The binder covers a patch of β-sheet on its target, a DUF3168 domain-containing protein from Brucellaceae. A tryptophan and two valines give the patch a hydrophobic middle, with a histidine beside them and acidic side chains along its borders.

Target sequence: MNGAALVLQKAILAWLQAAPLLMEKLHGQGIYDNVPPHAAFPYISFGQSQIYAWDTDSGTGEEHNLVLHIWARSNGRRQVLELMMLVEGLMEALASSQQKPDIGGYHLVNLTLQSSQTRNDDLRDGYNGQLRYRAVTEKIEGA

The starting design is a minibinder of 63 residues: DDDADLELLSYRIAPRKLKGKRYTLIIFYYRKGKNIIKITDYYDADTGKYVKRVKRTLRLKKR

All structures here are computer models, and every effect on binding is predicted from them rather than measured.

At the start, the binder's first strand lies against target Gln98, His107 and Asn110. Its second and third strands reach target Val109, Val136 and Glu138, and its fourth runs beside target Trp54 and Asp55. Each mutant is made from the incumbent, the best design so far, and compared with it. Replacements are always in the binder.

What happens with L8T in the loop before the first strand, R59L in the fourth strand and K61M just beyond it?

Result: The mutant ranks worse and is dropped. Arg59 and Lys61 make backbone hydrogen bonds with target Asp55 and Ala53, as paired strands do, and both bonds disappear. Met61 settles against target Trp54 and Thr8 against target Gln98, but this packing apparently cannot make up for the lost pairing.

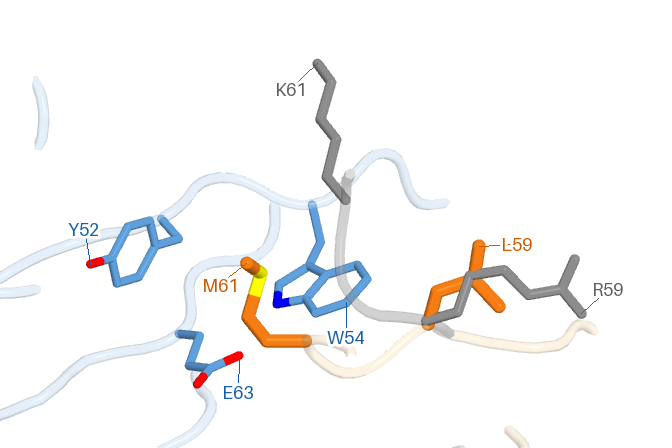
K61M and R59L near target Tyr52, Trp54 and Glu63, with the old binder laid onto the new pose; old side chains are gray, new ones orange and target residues blue. These views use one predicted model apiece and draw its polar contacts as dashes; the text goes by what most predictions agree on, which may be fewer bonds.

Does R16Q, which removes a positive charge from the first strand, make a difference?

Result: It is predicted to be neutral, so the incumbent stays. Arginine and glutamine both merely graze target Glu141, leaving little interaction to lose.

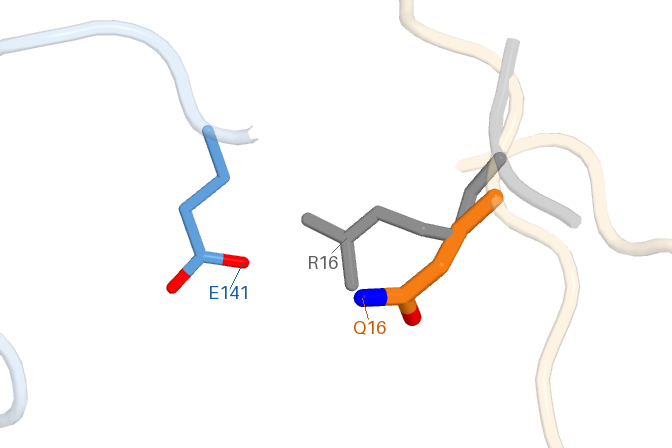
R16Q beside target Glu141.

What about S10E and R12I together, both in the first strand?

Result: The pair is predicted to impair binding severely, and the mutant cannot be placed reliably on the target. In the incumbent, Ser10 hydrogen-bonds to target His107 and the backbone of target Val109, while Arg12 rests on that histidine and forms a salt bridge with target Glu138. Glutamate may be too long for the serine's niche, and isoleucine has no polar tip, but their effects cannot be separated.

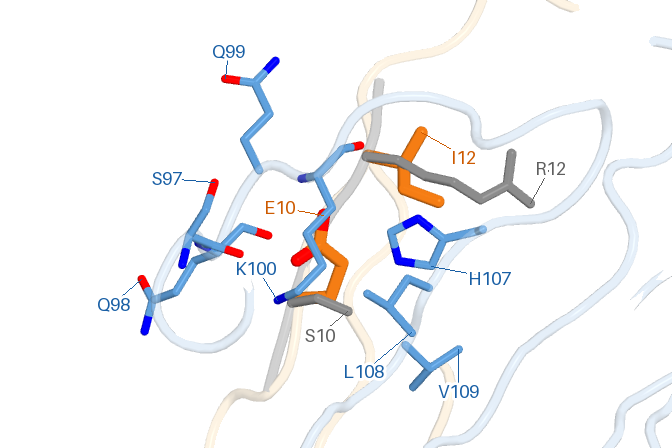
S10E and R12I laid onto the earlier design's pose, near target Gln98, His107 and Val109.

How does the design fare with R12E in the first strand and R56P in the fourth?

Result: It ranks far worse, with no dependable model of the complex. Glu12 would put a negative charge beside target Glu138, the arginine's former partner. Proline removes the Arg56 side chain that lies against target Asp57 and, lacking an amide hydrogen, may also disturb the strand. Either could be responsible.

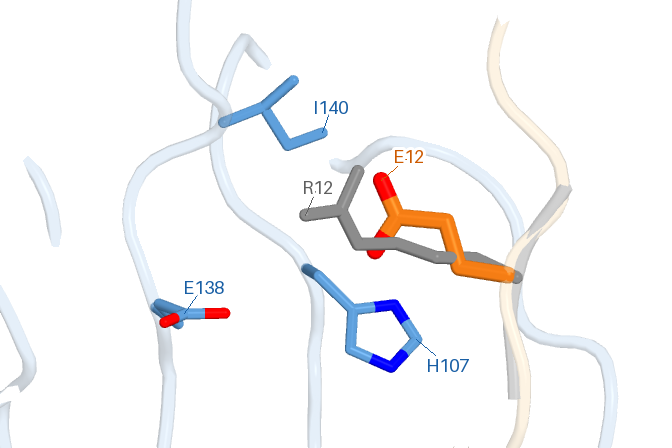
R12E laid onto the earlier design's pose, with target His107, Glu138 and Ile140.

What follows from R31Q in the second strand and L58M in the fourth?

Result: The pair is predicted to improve binding, and this mutant becomes the incumbent. Arg31 sits near target Arg134, a like charge, whereas neutral Gln31 only brushes target Asn110. Met58 keeps the leucine's contacts with target Trp54 and Thr56, and its longer, flexible chain also reaches target Glu138. Relief of repulsion and added packing are both plausible contributors.

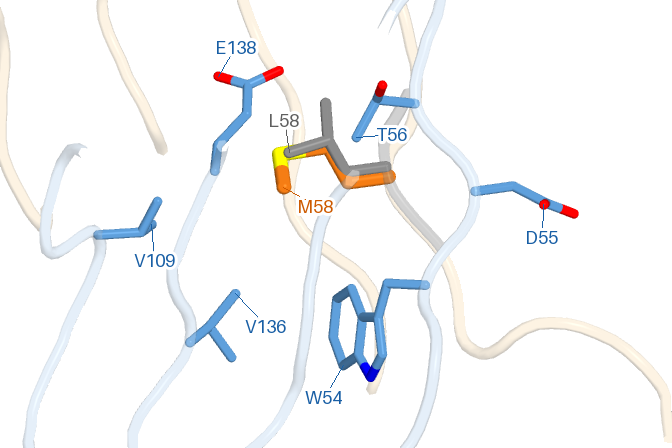
L58M among target Trp54, Thr56 and Glu138.

What is the effect of L9G, which removes a side chain from the first strand?

Result: The calculation strongly disfavors it and finds no trustworthy bound arrangement. Leu9 lies against target Asn110, and its backbone hydrogen-bonds to target Lys100. Glycine gives up the packing and probably loosens the strand as well, since it allows the backbone much more freedom.

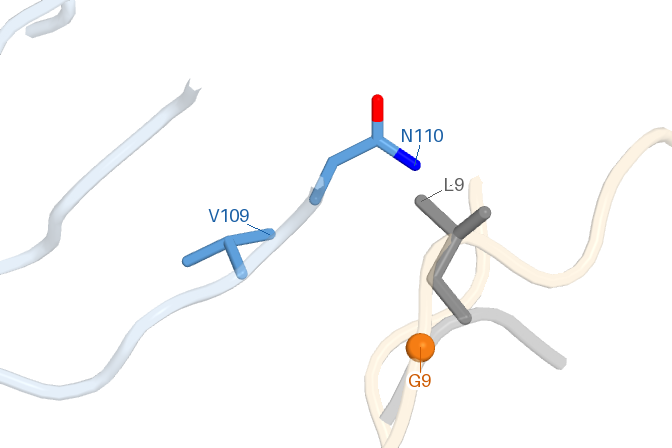
L9G next to target Val109 and Asn110.

And if three neighbors in that strand change at once, as L9M, S10A and Y11E?

Result: Predicted binding is much weaker, and the binder's position becomes uncertain. Alanine lacks the hydroxyl that Ser10 offers for hydrogen bonding, and glutamate replaces the Tyr11 ring that lies across target Gln98 and Gln99. Methionine looks the mildest change, though nothing here isolates it.

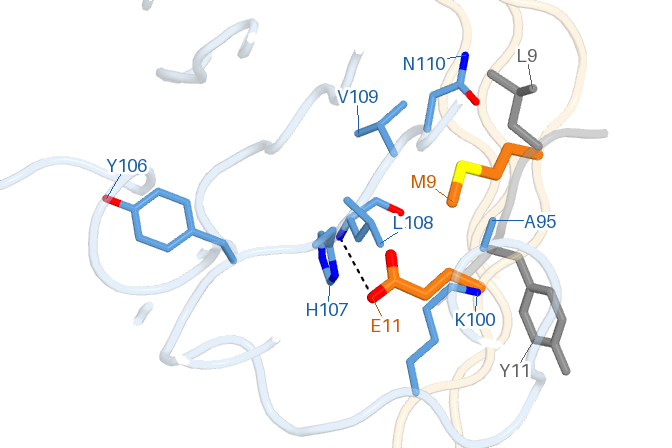
L9M and Y11E near target Lys100, His107 and Asn110.

Does it matter if I36L swaps a third-strand residue for its isomer?

Result: The mutant ranks worse. Ile36 touches target Trp54, Val109 and Val136, spanning the hydrophobic middle. Leu36 misses Val109, and binder Met58 loses its contact with target Glu138. Isoleucine branches closer to the backbone, and that shape seems to fit better here than an equally oily alternative.

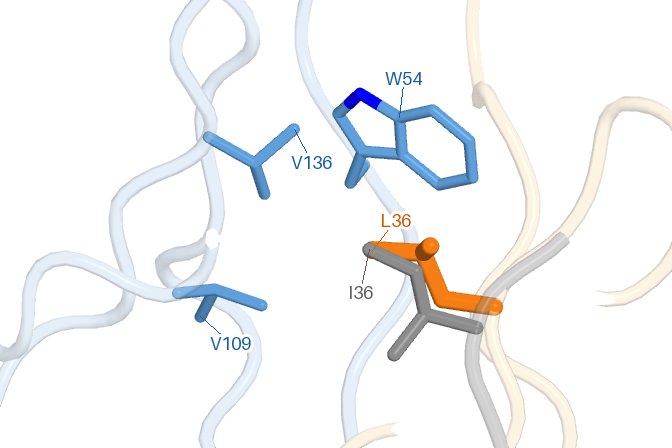
I36L against target Trp54, Val109 and Val136.

How do L9K in the first strand and T57A in the fourth compare with the incumbent?

Result: Together they are predicted to be deleterious. Lys9 preserves the leucine's contacts, and Thr57 has only a glancing touch with target Asp55 to lose, so the local contacts explain little. Elsewhere some contacts appear, but binder Ile36 comes away from target Val136, and binder Lys38 and Met58 stop packing against target Glu138. A less snug center may be the cost.

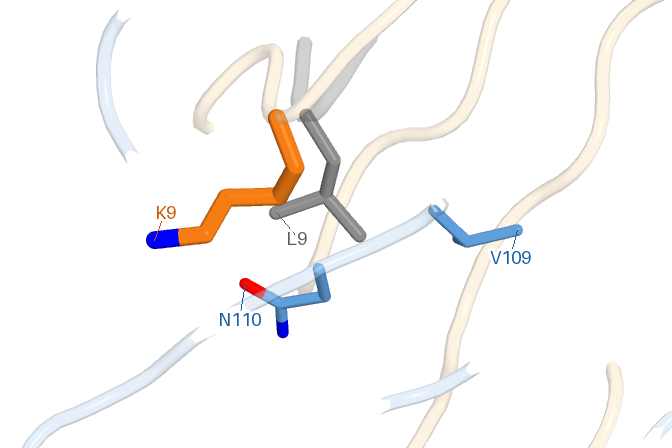
L9K beside target Val109 and Asn110.

What comes of Y11T, Y29T and L60I, in the first, second and fourth strands?

Result: This mutant ranks far worse and yields no convincing complex. Threonine keeps a hydroxyl but has nothing like tyrosine's reach. That probably matters at Tyr29, which covers target His107 and Val109 and hydrogen-bonds to target Glu138. The contacts of Tyr11 with target Gln98 and of Leu60 with target Trp54 are also at stake.

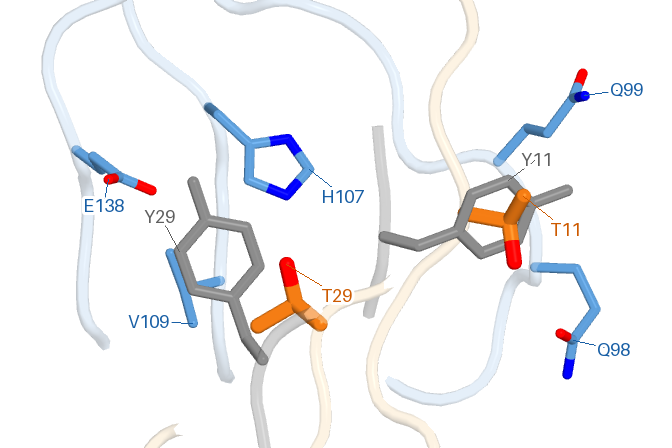
Y11T and Y29T with target Gln98, Gln99, His107, Val109 and Glu138.

What if K38H in the third strand joins R59V and L60F in the fourth?

Result: The combination is heavily disfavored by the calculation, which cannot settle on a placement. Histidine, shorter and mostly uncharged, is unlikely to maintain the salt bridge from Lys38 to target Glu138. The other replacements could upset the strand beside target Trp54 and Asp55, so the cause remains open.

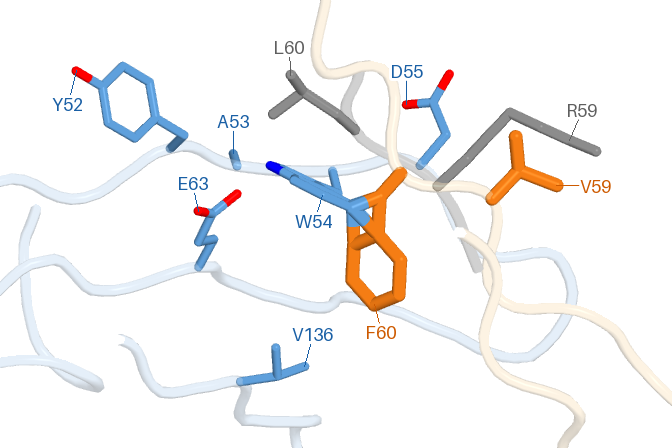
L60F and R59V near target Ala53, Trp54 and Asp55.

What does K38N do on its own?

Result: It is predicted to weaken binding. Lys38 both lies along target Glu138 and pairs with its charge, while the short, neutral asparagine hardly reaches it. Binder Leu8 gains a contact with target Gln98, evidently not enough to compensate. This single replacement suggests that length and positive charge are useful at position 38.

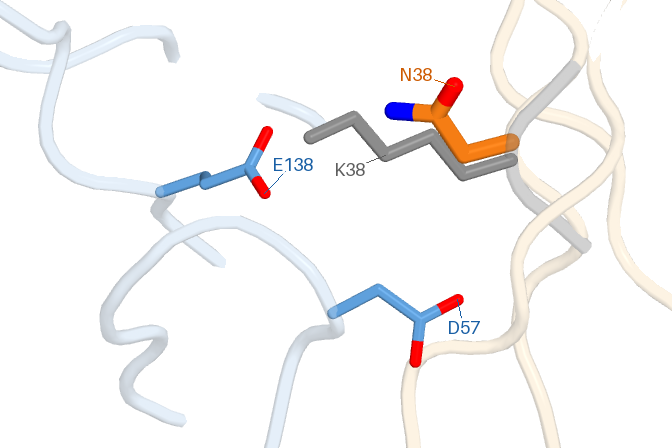
K38N with target Asp57 and Glu138.

Where do D5N in the opening loop, and M58L and L60P in the fourth strand, leave the design?

Result: It ranks about the same, and the incumbent is retained. Position 5 has no lasting contact either way. Returning to Leu58 gives up the contact with target Glu138, while Pro60 still rests on target Trp54 and binder Arg63 gains target Tyr52. The changes may each be small, or they may cancel.

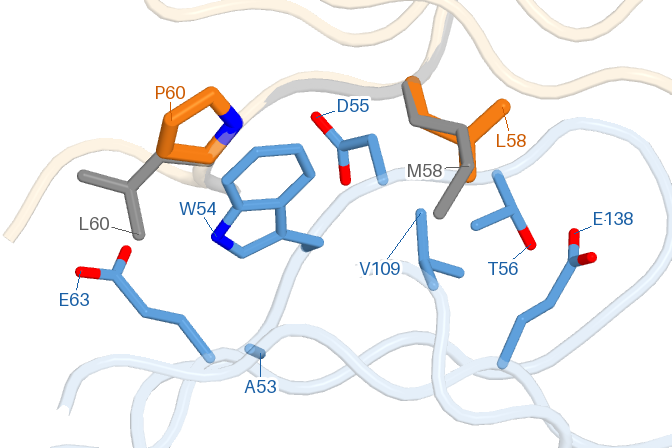
M58L and L60P near target Trp54, Thr56 and Glu138.

How about R12Y and R16K in the first strand, with R56S in the fourth?

Result: The calculation favors this mutant, and all three replacements are carried forward. Tyr12 gives up the salt bridge to target Glu138 but stays on target His107, adds packing against target Ile140 and hydrogen-bonds to the backbone of target Glu141. Lys16 forms a salt bridge with that same glutamate, which binder Leu25 now also touches. Ser56 keeps the contact with target Asp57 and adds a hydrogen bond. A closer fit to the target loop at Ile140 and Glu141 is a likely benefit, though no single replacement can be credited.

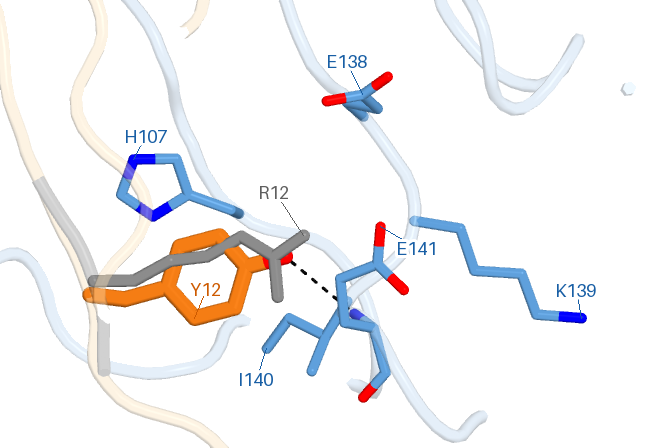
R12Y among target His107, Glu138, Ile140 and Glu141.

What happens when Q31H, I36F and S56H put rings on the second, third and fourth strands?

Result: The set is predicted to impair binding. Both histidines keep roughly their predecessors' contacts, and Phe36 even adds target Asn110 to those of isoleucine. However, binder Lys38 loses a salt bridge that it makes with target Asp57 in the incumbent. The bulkier residues may displace it, a reminder that an extra contact need not mean a better fit.

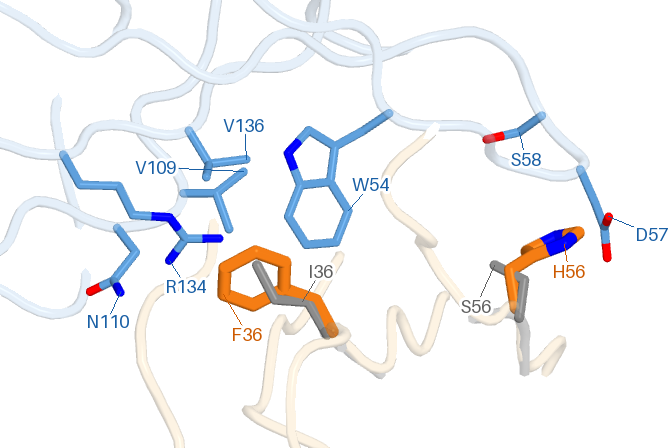
I36F and S56H near target Trp54, Asp57, Val109, Asn110 and Val136.

How does the second strand respond to Y29I alone?

Result: The mutant ranks far worse, and its docking is unresolved. Isoleucine is hydrophobic, but it offers neither the flat ring that covers target His107 and Val109 nor the hydroxyl that bonds to target Glu138. This time the loss can be assigned to position 29, although ring and hydroxyl are not tested separately.

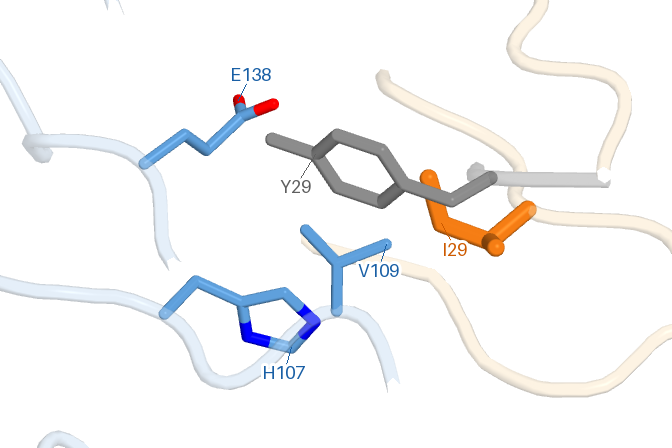
Y29I with target His107, Val109 and Glu138.

What about L60P, in the fourth strand, by itself?

Result: It is predicted to strengthen binding and joins the incumbent. Like leucine, proline lies against target Trp54, and neighboring Lys61 now forms a salt bridge with target Asp55. At the end of a strand, proline's rigid ring may help orient the following loop. Its benefit may have been masked by M58L in the earlier neutral mutant, but other positions differ too.

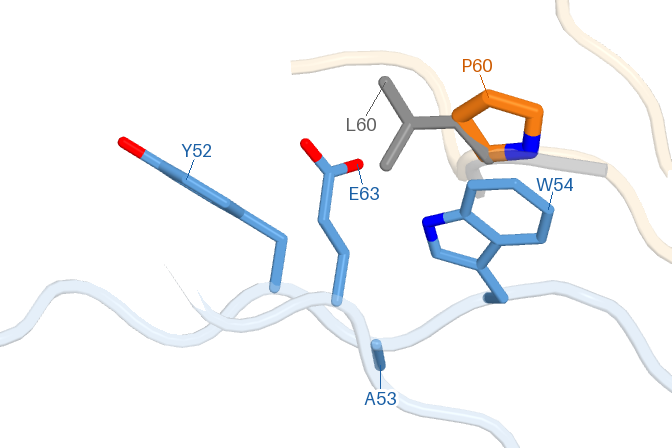
L60P beside target Tyr52, Ala53, Trp54 and Glu63.

What results from Y29P in the second strand combined with P60I in the fourth?

Result: The pair is predicted to be highly deleterious, leaving no credible bound model. Proline strips away the ring and hydroxyl of Tyr29 and may distort the binder's sheet. Ile60 also removes the proline from target Trp54, but given Y29I, losing the tyrosine could be explanation enough.

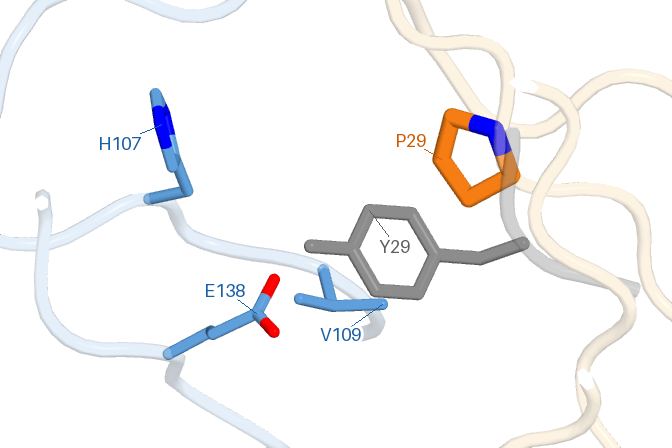
Y29P near target His107, Val109 and Glu138.

How do Y11A, L25H and R59T, in the first, second and fourth strands, affect the design?

Result: They are disfavored by the calculation, and the incumbent stands. Ala11 loses the tyrosine's packing against target Gln98. His25 scarcely meets target Glu141, and binder Tyr12 loses its hydrogen bond to that residue's backbone, although binder Pro15 picks up target Ala143. Thr59 preserves the backbone pairing with target Asp55, so the other two replacements are the likelier causes.

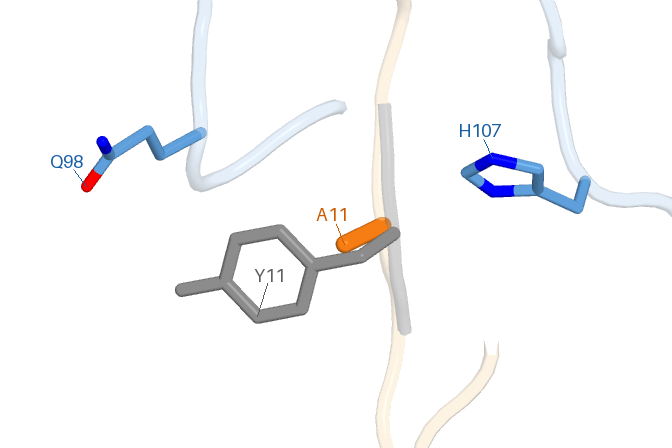
Y11A with target Gln98 and His107.

The best design overall carries R12Y, R16K, R31Q, R56S, L58M and L60P. It ranks far better than the start, and its interface is modelled with confidence.

Final sequence: DDDADLELLSYYIAPKKLKGKRYTLIIFYYQKGKNIIKITDYYDADTGKYVKRVKSTMRPKKR

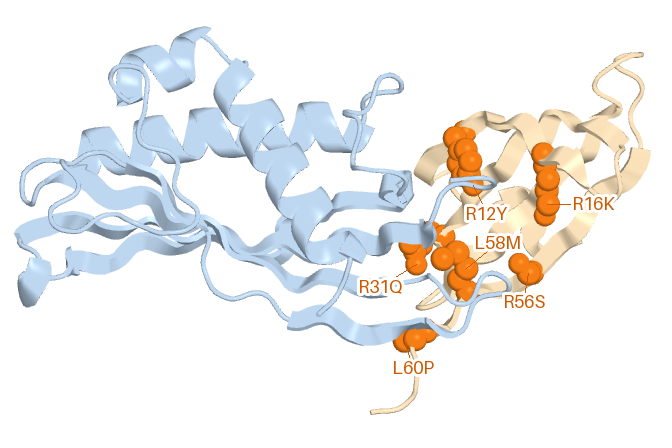
The whole final complex, with the target pale blue, the binder pale orange and the side chains that differ from the start as orange spheres.

Against this target, the predictions favor a closely fitted center. The clearest evidence, from single replacements, supports binder Tyr29 across target His107, Val109 and Glu138, and the β-branched Ile36 on target Trp54 and the two valines. It also supports a long, positive Lys38 beside target Glu138, a side chain such as leucine at position 9 against target Asn110, and Pro60 on target Trp54.

Support for the surrounding positions comes from combined replacements and is less certain. The favored binder keeps a small hydrogen-bonding Ser10 and an aromatic Tyr11, and meets target Ile140 and Glu141 with Tyr12, Lys16 and Leu25. It has a neutral residue at 31, a small polar one at 56 and methionine at 58, and the backbones of residues 59 and 61 pair with the target's strand.

The predictions argue against losing Tyr29, putting glycine at position 9, reshaping Ile36 or shortening Lys38. More tentatively, they disfavor acidic residues at binder positions 10 to 12, a positive charge near target Arg134, and changes that break the backbone pairing with target Ala53 and Asp55.